A lone aspartate, set on a strand among aliphatic and aromatic side chains, marked the binding site on the target, a peptidyl-prolyl cis-trans isomerase. The binder was a nanobody. All structures and binding outcomes here were predicted by computer rather than measured.

Target sequence: MQIADGTLVAMDYALKDDDGNLIDQSQPGKPLAYLHGHRNIIPGLESALTGKQTGDSLEVRVEPSQGYGEFNSAMEQIIPRERFEGVDQLEVGMQFQAGTEQGPVTVRVTKVEGDSVTVDGNHPLAGKHLNFAVTITEVRAATEEELSQNSDNSGGGCCGGGGGEGGGCCNDPAEESATDAKSEGDGS

Starting nanobody: EVQLVESGGGVVQPGRSLRLSCAASEFTIRYFNMHWVRQAPGKGLEWIGNIDEYGNPNYNPSLKSLVTISRDDSTNTLYLQMNSLRAEDTAIYYCAKDNELLPHTPRPDMDGVWGKGTLVTVSS

This is the structural model for those sequences.
């Protein structure tokens, strides 16, 4: 079966940046499963996997626009040190909340120069090319339940963010027929 | 392979503070939504909170005033600061990694990467 919209896909992967630094990988014997065609993975990877089948291996280089976005220089600002009240030692890598026109965002200190502090609010993978090595381990038709659940999530544009609350996706109160916690002790 | 190793557990007196560490290897922690979860004796898993890839923490409302989650990108380490510890805080404490390729969920993926846990015992 080839990967197409409505297929459930399992894959092993490793993800590196252009410098060869390991960003992430799947665990041995625990391939990542996702529903194809529902924006459940980044678009550059999803489109590259379309038409592949079980046993295929490929390398995919995902452009930032098809990954976590282009680096946005407007999210980088120089802020006076005085604005960091309650912090005696400012260091590169420290994180703070900053107000924006769209509400508070977390920014990361990238430079400290005397009384000037440079902060960056971009997604940490923004502007990065993502180098995947993928092996497809399973492709099957998704069940009616799997399609129903993921359609709701897809409609919710889910919500990035570790907000961690039920219903948080767009206040749609009740399409979850199962709070399947998968709390089996044996599942790796 | 991806590993998470918790440390800093032990026996502490009620009212004291304790900081737990979670050392990550074979991935770069700054890019991921990371969770702390605990399991008291004879109880189910209780979500403590997370810190997302942007650095935004979120906490279980019942624990919000007692805990702080942070990370150190230079040492690839996640932290849980707990204050004013009580006997009911006795539990095994786990850290867990979300998968960034999938949409974030309110709770850590049970099939994801978890540490083996560190035991905290609060007793006089």
């Amino acid at each position: 079966m080839q990967i197409a919209d409505g297929t459930l896909v399992a894959m092993d992967y490793a993800l590196k940046d252009d410098d060869g630094n390991l960003i992430d990988q799947s665990q041995p014997g625990k391939p990542l499963a996702y529903l194809h065609g529902h924006r459940n993975i980044i678009p550059g990877l999803e489109s590259a996997l379309t038409g592949k089948q079980t046993g295929d291996s490929l390398e995919v280089r995902v452009e930032p626009s098809q990954g976590y976005g282009e680096f946005n220089s407007a999210m980088e600002q120089i802020i006076p040190r005085e604005r960091f009240e309650g912090v005696d030692q400012l260091e590169v890598g420290m994180q703070f909340q900053a107000g924006t026109e769209q509400g508070p965002v977390t920014v990361r200190v990238t430079k400290v120069e005397g009384d000037s502090v440079t902060v960056d609010g971009n997604h940490p993978l923004a502007g990065k090319h993502l180098n995947f090595a993928v092996t497809i381990t399973e492709v099957r038709a998704a069940t009616e339940e799997e399609l129903s659940q993921n359609s709701d999530n897809s409609g919710g544009g889910c919500c990035g963010g570790g907000g961690g609350e039920g219903g948080g996706c767009c206040n749609d109160p009740a399409e979850e027929s199962a709070t399947d916690a998968k709390s089996e002790g044996d599942g790796s | 392979e991806v590993q998470l190793v918790e440390s800093g557990g032990g026996v502490v007196q009620p009212g004291r503070s304790l900081r737990l560490s979670c050392a990550a290897s074979e991935f770069t922690i700054r890019y991921f939504n990371m969770h702390w979860v605990r399991q008291a004796p004879g109880k189910g898993l209780e979500w403590i909170g997370n810190i997302d890839e942007y650095g935004n923490p979120n906490y279980n409302p019942s624990l919000k005033s007692l805990v702080t989650i942070s990370r150190d990108d230079s040492t690839n380490t996640l932290y849980l600061q707990m204050n004013s510890l009580r006997a009911e805080d006795t539990a095994i404490y786990y850290c867990a990694k979300d998968n960034e390729l999938l949409p974030h969920t309110p709770r850590p993926d049970m099939d994801g990467v978890w540490g083996k846990g560190t035991l905290v015992t609060v007793s006089s």

Numbering ran sequentially along each chain, not by an antibody scheme, and residues are the binder's unless labelled as the target's. In the starting model, CDR1 lay against target I23, CDR2 met target H123 and P124, and CDR3 reached target Y13, L32 and F132, while K97 paired with that aspartate, target D24. Each round was compared with the parent, the best design so far.

Round 1, Y31->N + G112->Q. Predicted binding outlook: strongly negative. Y31 had rested on target I23, P124, L125 and K128, whereas G112 only grazed target K30. The variant could not be placed reliably. Losing the broad aromatic surface was a plausible cause, though the edits were not separated.

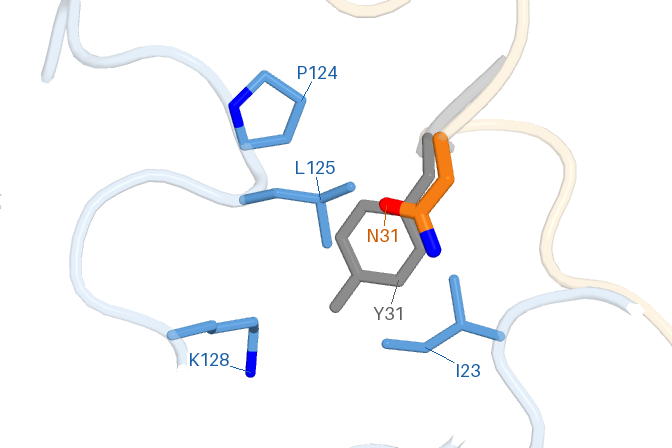
Y31->N overlaid on the parent's pose near target I23, P124, L125 and K128, with the old side chain gray, the new one orange and target residues blue. Dashes in these pictures mark polar contacts in a single prediction; the text goes by what most predictions agree on, which may be fewer bonds.

Round 2. L101->H + D111->K, applied to the parent, yielded a far looser predicted binder. L101 had nestled against target Y13, L32 and F132, and D111 had brushed target K30. No dependable pose emerged. A polar ring in a greasy patch, or one lysine near another, could have been responsible.

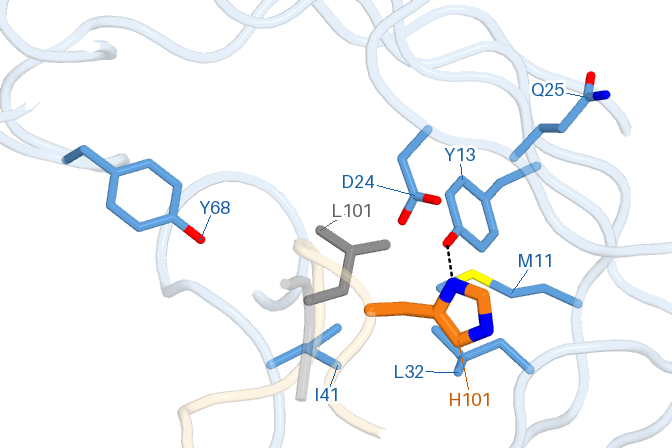
L101->H among target Y13, L32, I41 and Y68.

Round 3. Incorporating F32->W was predicted to reduce affinity. F32 had lain against target I23 and D24. Tryptophan kept both contacts, reached target L15 and hydrogen-bonded to the backbone of target I23, but the binder moved. The larger ring may have gained contacts at the expense of overall fit.

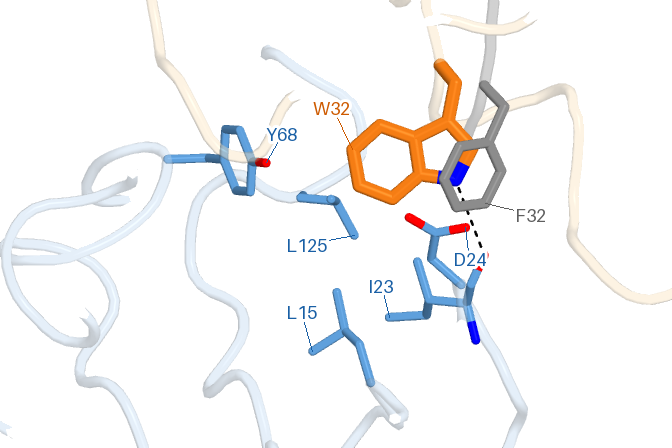
F32->W beside target L15, I23 and D24.

Round 4. Modeling suggested that R30->P + D111->E greatly loosened binding. R30 had leaned on target R108 despite their like charges, while D111 was marginal. The variant had no trustworthy pose. Proline removed the repulsion but may have distorted the CDR1 backbone, and a cost from the glutamate could not be excluded.

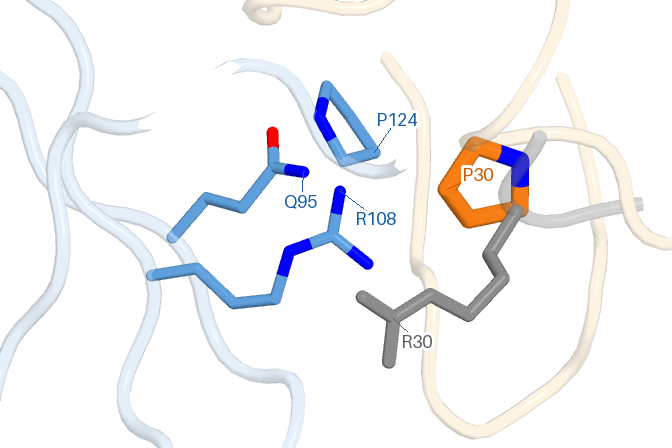
R30->P near target Q95, R108 and P124.

Round 5, entry for P57->T + T105->R. Predicted verdict: improved binder. Neither position held a steady target contact before or after, so local contacts did not explain the gain. The binder settled differently, bringing R30 onto target P124, Y54 onto target N122 and E100 into a hydrogen bond with target H123. Both edits were carried forward.

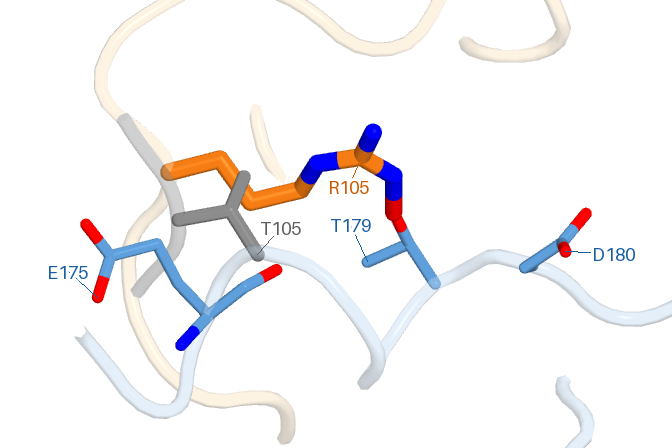
T105->R with target E175, T179 and D180.

Round 6, L101->W. Computed binding outlook: likely negative. Tryptophan retained leucine's contacts with target Y13, L32 and F132, added target I41, I42 and Y68, and hydrogen-bonded to target Y13. As in round 3, the pose moved, suggesting that the extra bulk could not be housed without disturbing the interface.

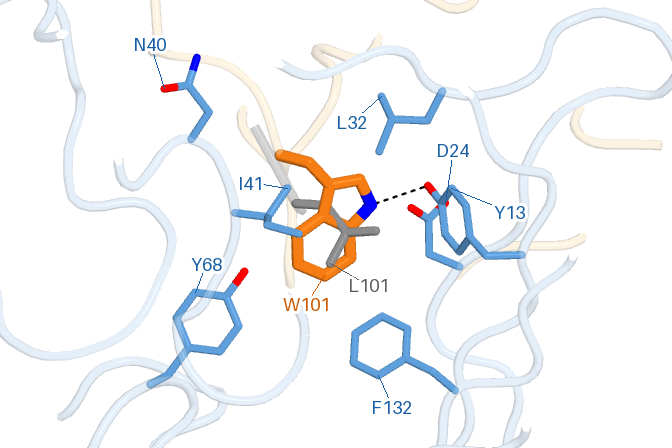
L101->W among target Y13, L32, I41, Y68 and F132.

Round 7. Applying T28->M + G55->T gave a much looser binder in the prediction. T28 had hydrogen-bonded to the backbone of target L22 and paired main chains with target I23, while G55 skimmed target Q95 and T106. The variant's placement was uncertain. Methionine lacks threonine's hydroxyl, a possible cause alongside crowding at position 55.

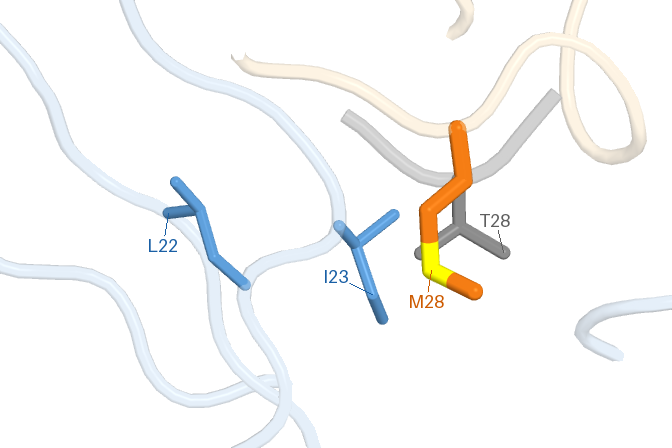
T28->M beside target L22 and I23.

Round 8. Incorporating K97->R + H104->S sharply reduced predicted affinity. K97 had formed the salt bridge with target D24, whereas H104 scarcely reached target G161. No reliable complex resulted. Arginine kept the charge, but its longer, broader side chain may not have fitted where lysine did.

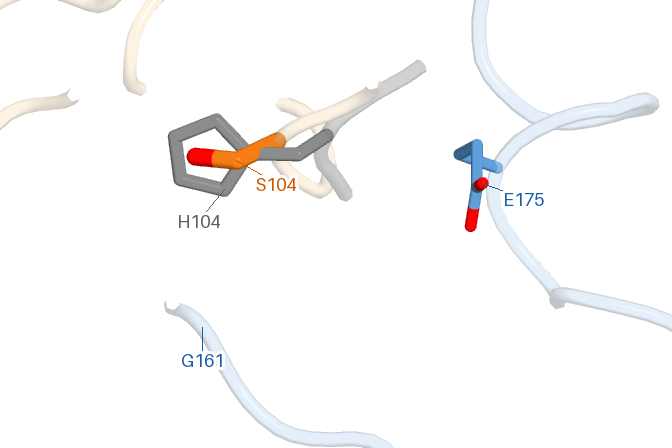
H104->S overlaid on the parent's pose, with target G161 and E175.

Round 9. The model indicated that D52->R + P103->L made binding much weaker than the parent's. D52 had lacked a steady target partner, and P103 had sat against target N40. With no credible pose, the cause stayed open: proline may have braced CDR3, or the charge reversal may have unsettled CDR2.

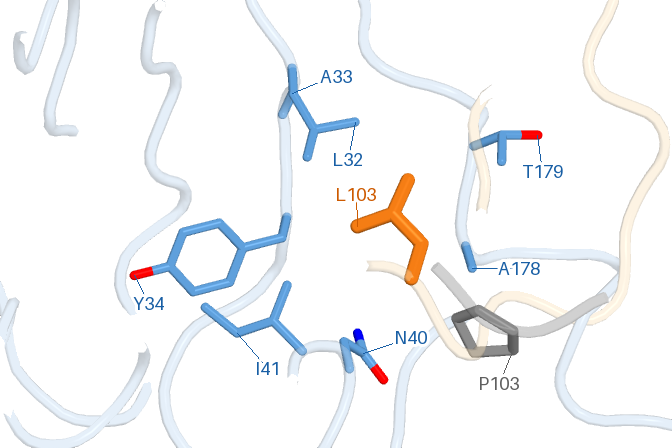
P103->L overlaid on the parent's pose, near target Y34, N40 and I41.

Round 10, entry for E100->F. Computed verdict: improved binder. Glutamate had touched target Y68 and hydrogen-bonded to target H123. Phenylalanine gave up that bond, kept a backbone hydrogen bond to target Y68, and packed against target L15, D24, Y68 and L125. An uncharged ring probably suited this largely nonpolar patch better than a second acid near the aspartate. As the pose adjusted, E26 gained a hydrogen bond to target Q25 and N99 lost one to target Y13. The variant became the parent.

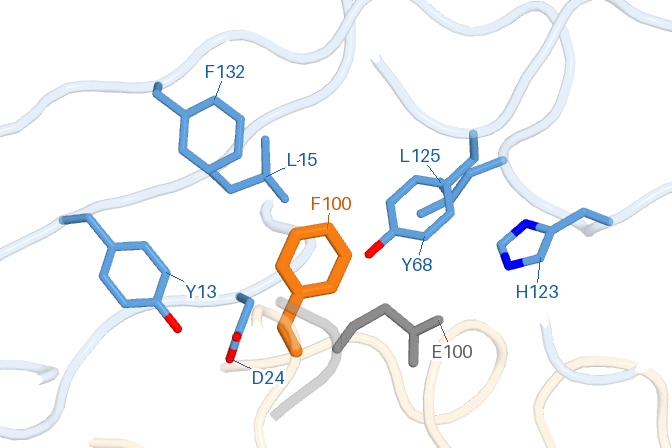
E100->F among target L15, D24, Y68, H123 and L125.

Round 11, N56->D + L101->V. Modeled binding outlook: strongly negative. Position 56 kept its hydrogen bond to target T106. In a shifted pose, valine still touched target L32, I41 and F132 but no longer reached target Y13. With rounds 2 and 6, this suggested that leucine had the preferred size and chemistry, although the new charge at 56 may also have hurt.

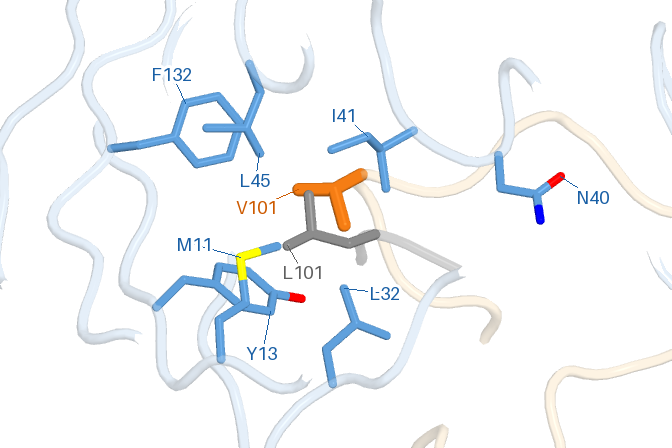
L101->V among target Y13, L32, I41 and F132.

Round 12. H104->S, applied alone, yielded a binder predicted to be about equivalent to the parent. The pose moved, but neither residue steadily engaged the target, and the edit was not kept. This pointed to K97->R as the likelier liability in round 8, though the parent had since changed.

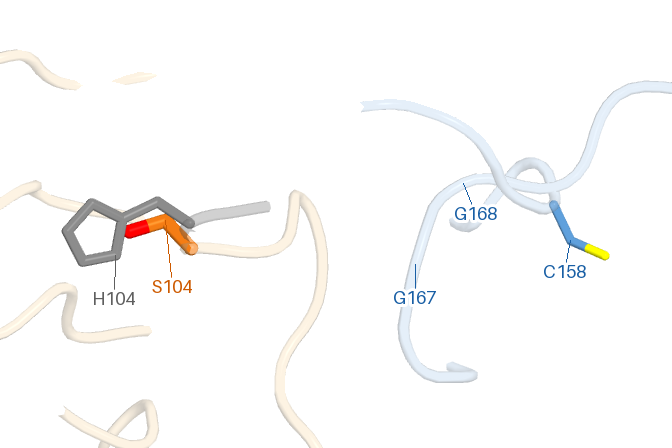
H104->S with target C158, G167 and G168.

Round 13. Incorporating E53->F + N99->S cut computed affinity severely. E53 had hydrogen-bonded to target H123 and lain against both it and target P124, while N99 touched target L32. The variant found no convincing pose. Phenylalanine's side chain could not supply that bond, which may have mattered, but serine's share was unknown.

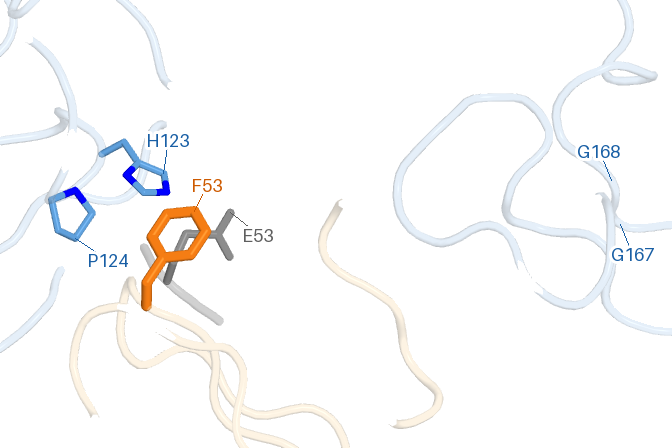
E53->F beside target H123 and P124.

Round 14. The modeled complex suggested that E26->G + N99->K tightened binding. Glycine hydrogen-bonded to target Q25 through its backbone, so the glutamate side chain appeared dispensable. Lysine lay against target L32 as asparagine had, and the adjusted pose let V2 rest on target Q27. Neither edit could be credited alone, and both entered the parent.

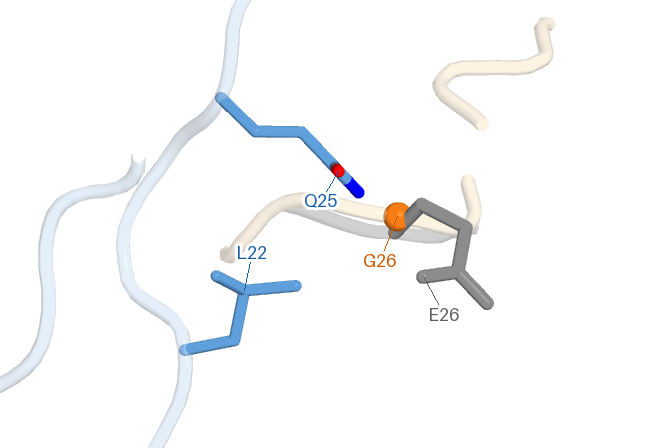
E26->G near target L22 and Q25.

Round 15, entry for L102->G + R107->G. Predicted verdict: impaired binder. L102 had paired backbones with target N40 and covered target N40, I41 and I42. In the altered pose, G102 merely grazed target N40. Position 107 lost only faint contact with target G167 and G168, so the missing leucine seemed the larger cost.

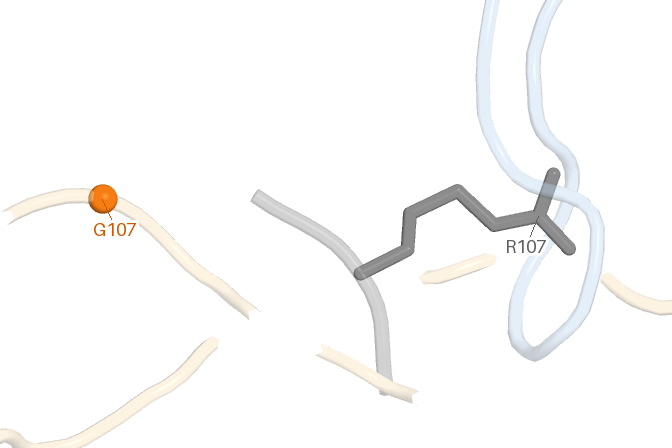
R107->G with the parent overlaid on the new pose and no target residue near enough to draw.

Round 16, Y54->I + F100->Y. Predicted binding outlook: strongly negative. F100 had by now settled among target Y13, L15, L32, Y68 and F132. Tyrosine kept only target L32 and hydrogen-bonded to the backbone of target A33, perhaps because its hydroxyl was hard to bury. Isoleucine retained target H123 but lost target N122, and E53 lost its bond to target H123 as the binder moved. Either edit could have driven the decline.

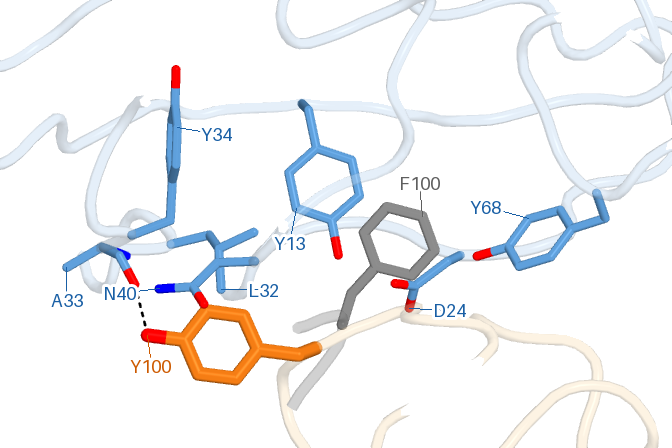
F100->Y among target Y13, L32, A33 and Y68.

Round 17. E53->N + V113->Y, applied to the parent, yielded a far looser modeled binder. The pose shifted, and asparagine kept the hydrogen bond to target H123 but lost the packing on target H123 and P124. Tyrosine met target Q27 as valine had. Glutamate's length or charge may have mattered beyond the bond, though added bulk at 113 was another candidate.

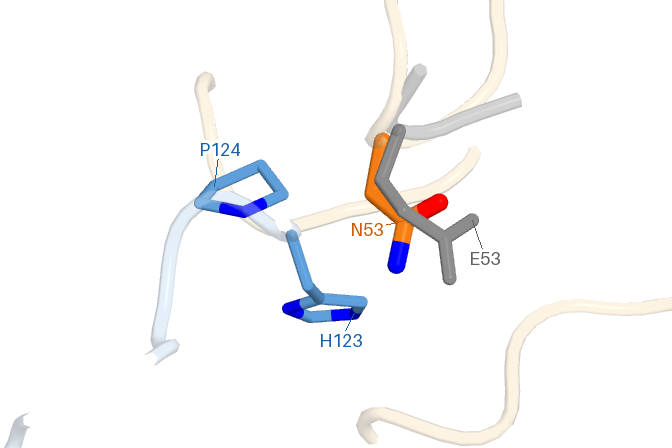
E53->N beside target H123 and P124.

The best design overall came from round 14. It carried E26->G + P57->T + N99->K + E100->F + T105->R, had a confidently modeled interface, and was predicted to bind far better than the start.

Final nanobody: EVQLVESGGGVVQPGRSLRLSCAASGFTIRYFNMHWVRQAPGKGLEWIGNIDEYGNTNYNPSLKSLVTISRDDSTNTLYLQMNSLRAEDTAIYYCAKDKFLLPHRPRPDMDGVWGKGTLVTVSS

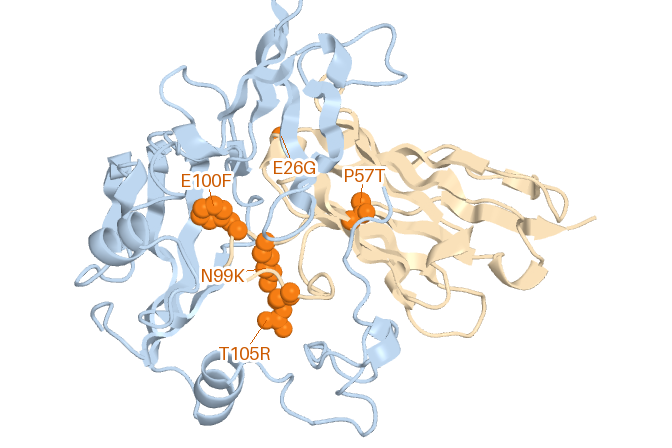
The whole final complex, with the target pale blue, the binder pale orange and side chains that differ from the start as orange spheres.

Against this target, the predictions favored a hydrophobic stretch in CDR3: phenylalanine at 100 among target Y13, L15, L32, Y68 and F132, leucine at 101 against target L32, and leucine at 102 along target N40 to I42. Lysine at 97 supplied the charge for target D24. In CDR1, the favored designs held the target's backbone with T28 and covered target I23 with the rings of Y31 and F32, while glycine sufficed at 26. In CDR2, they kept the acidic E53 and aromatic Y54 against target N122 to P124. Many of these preferences rested on paired edits and remained inferences.

The predictions argued against tryptophan at 32 or 101 and, more tentatively, against polar groups at 100 or 101, smaller residues at 31, 101 or 102, proline at 30 and arginine at 97. Matching each patch in size and polarity appeared to count for more than adding contacts.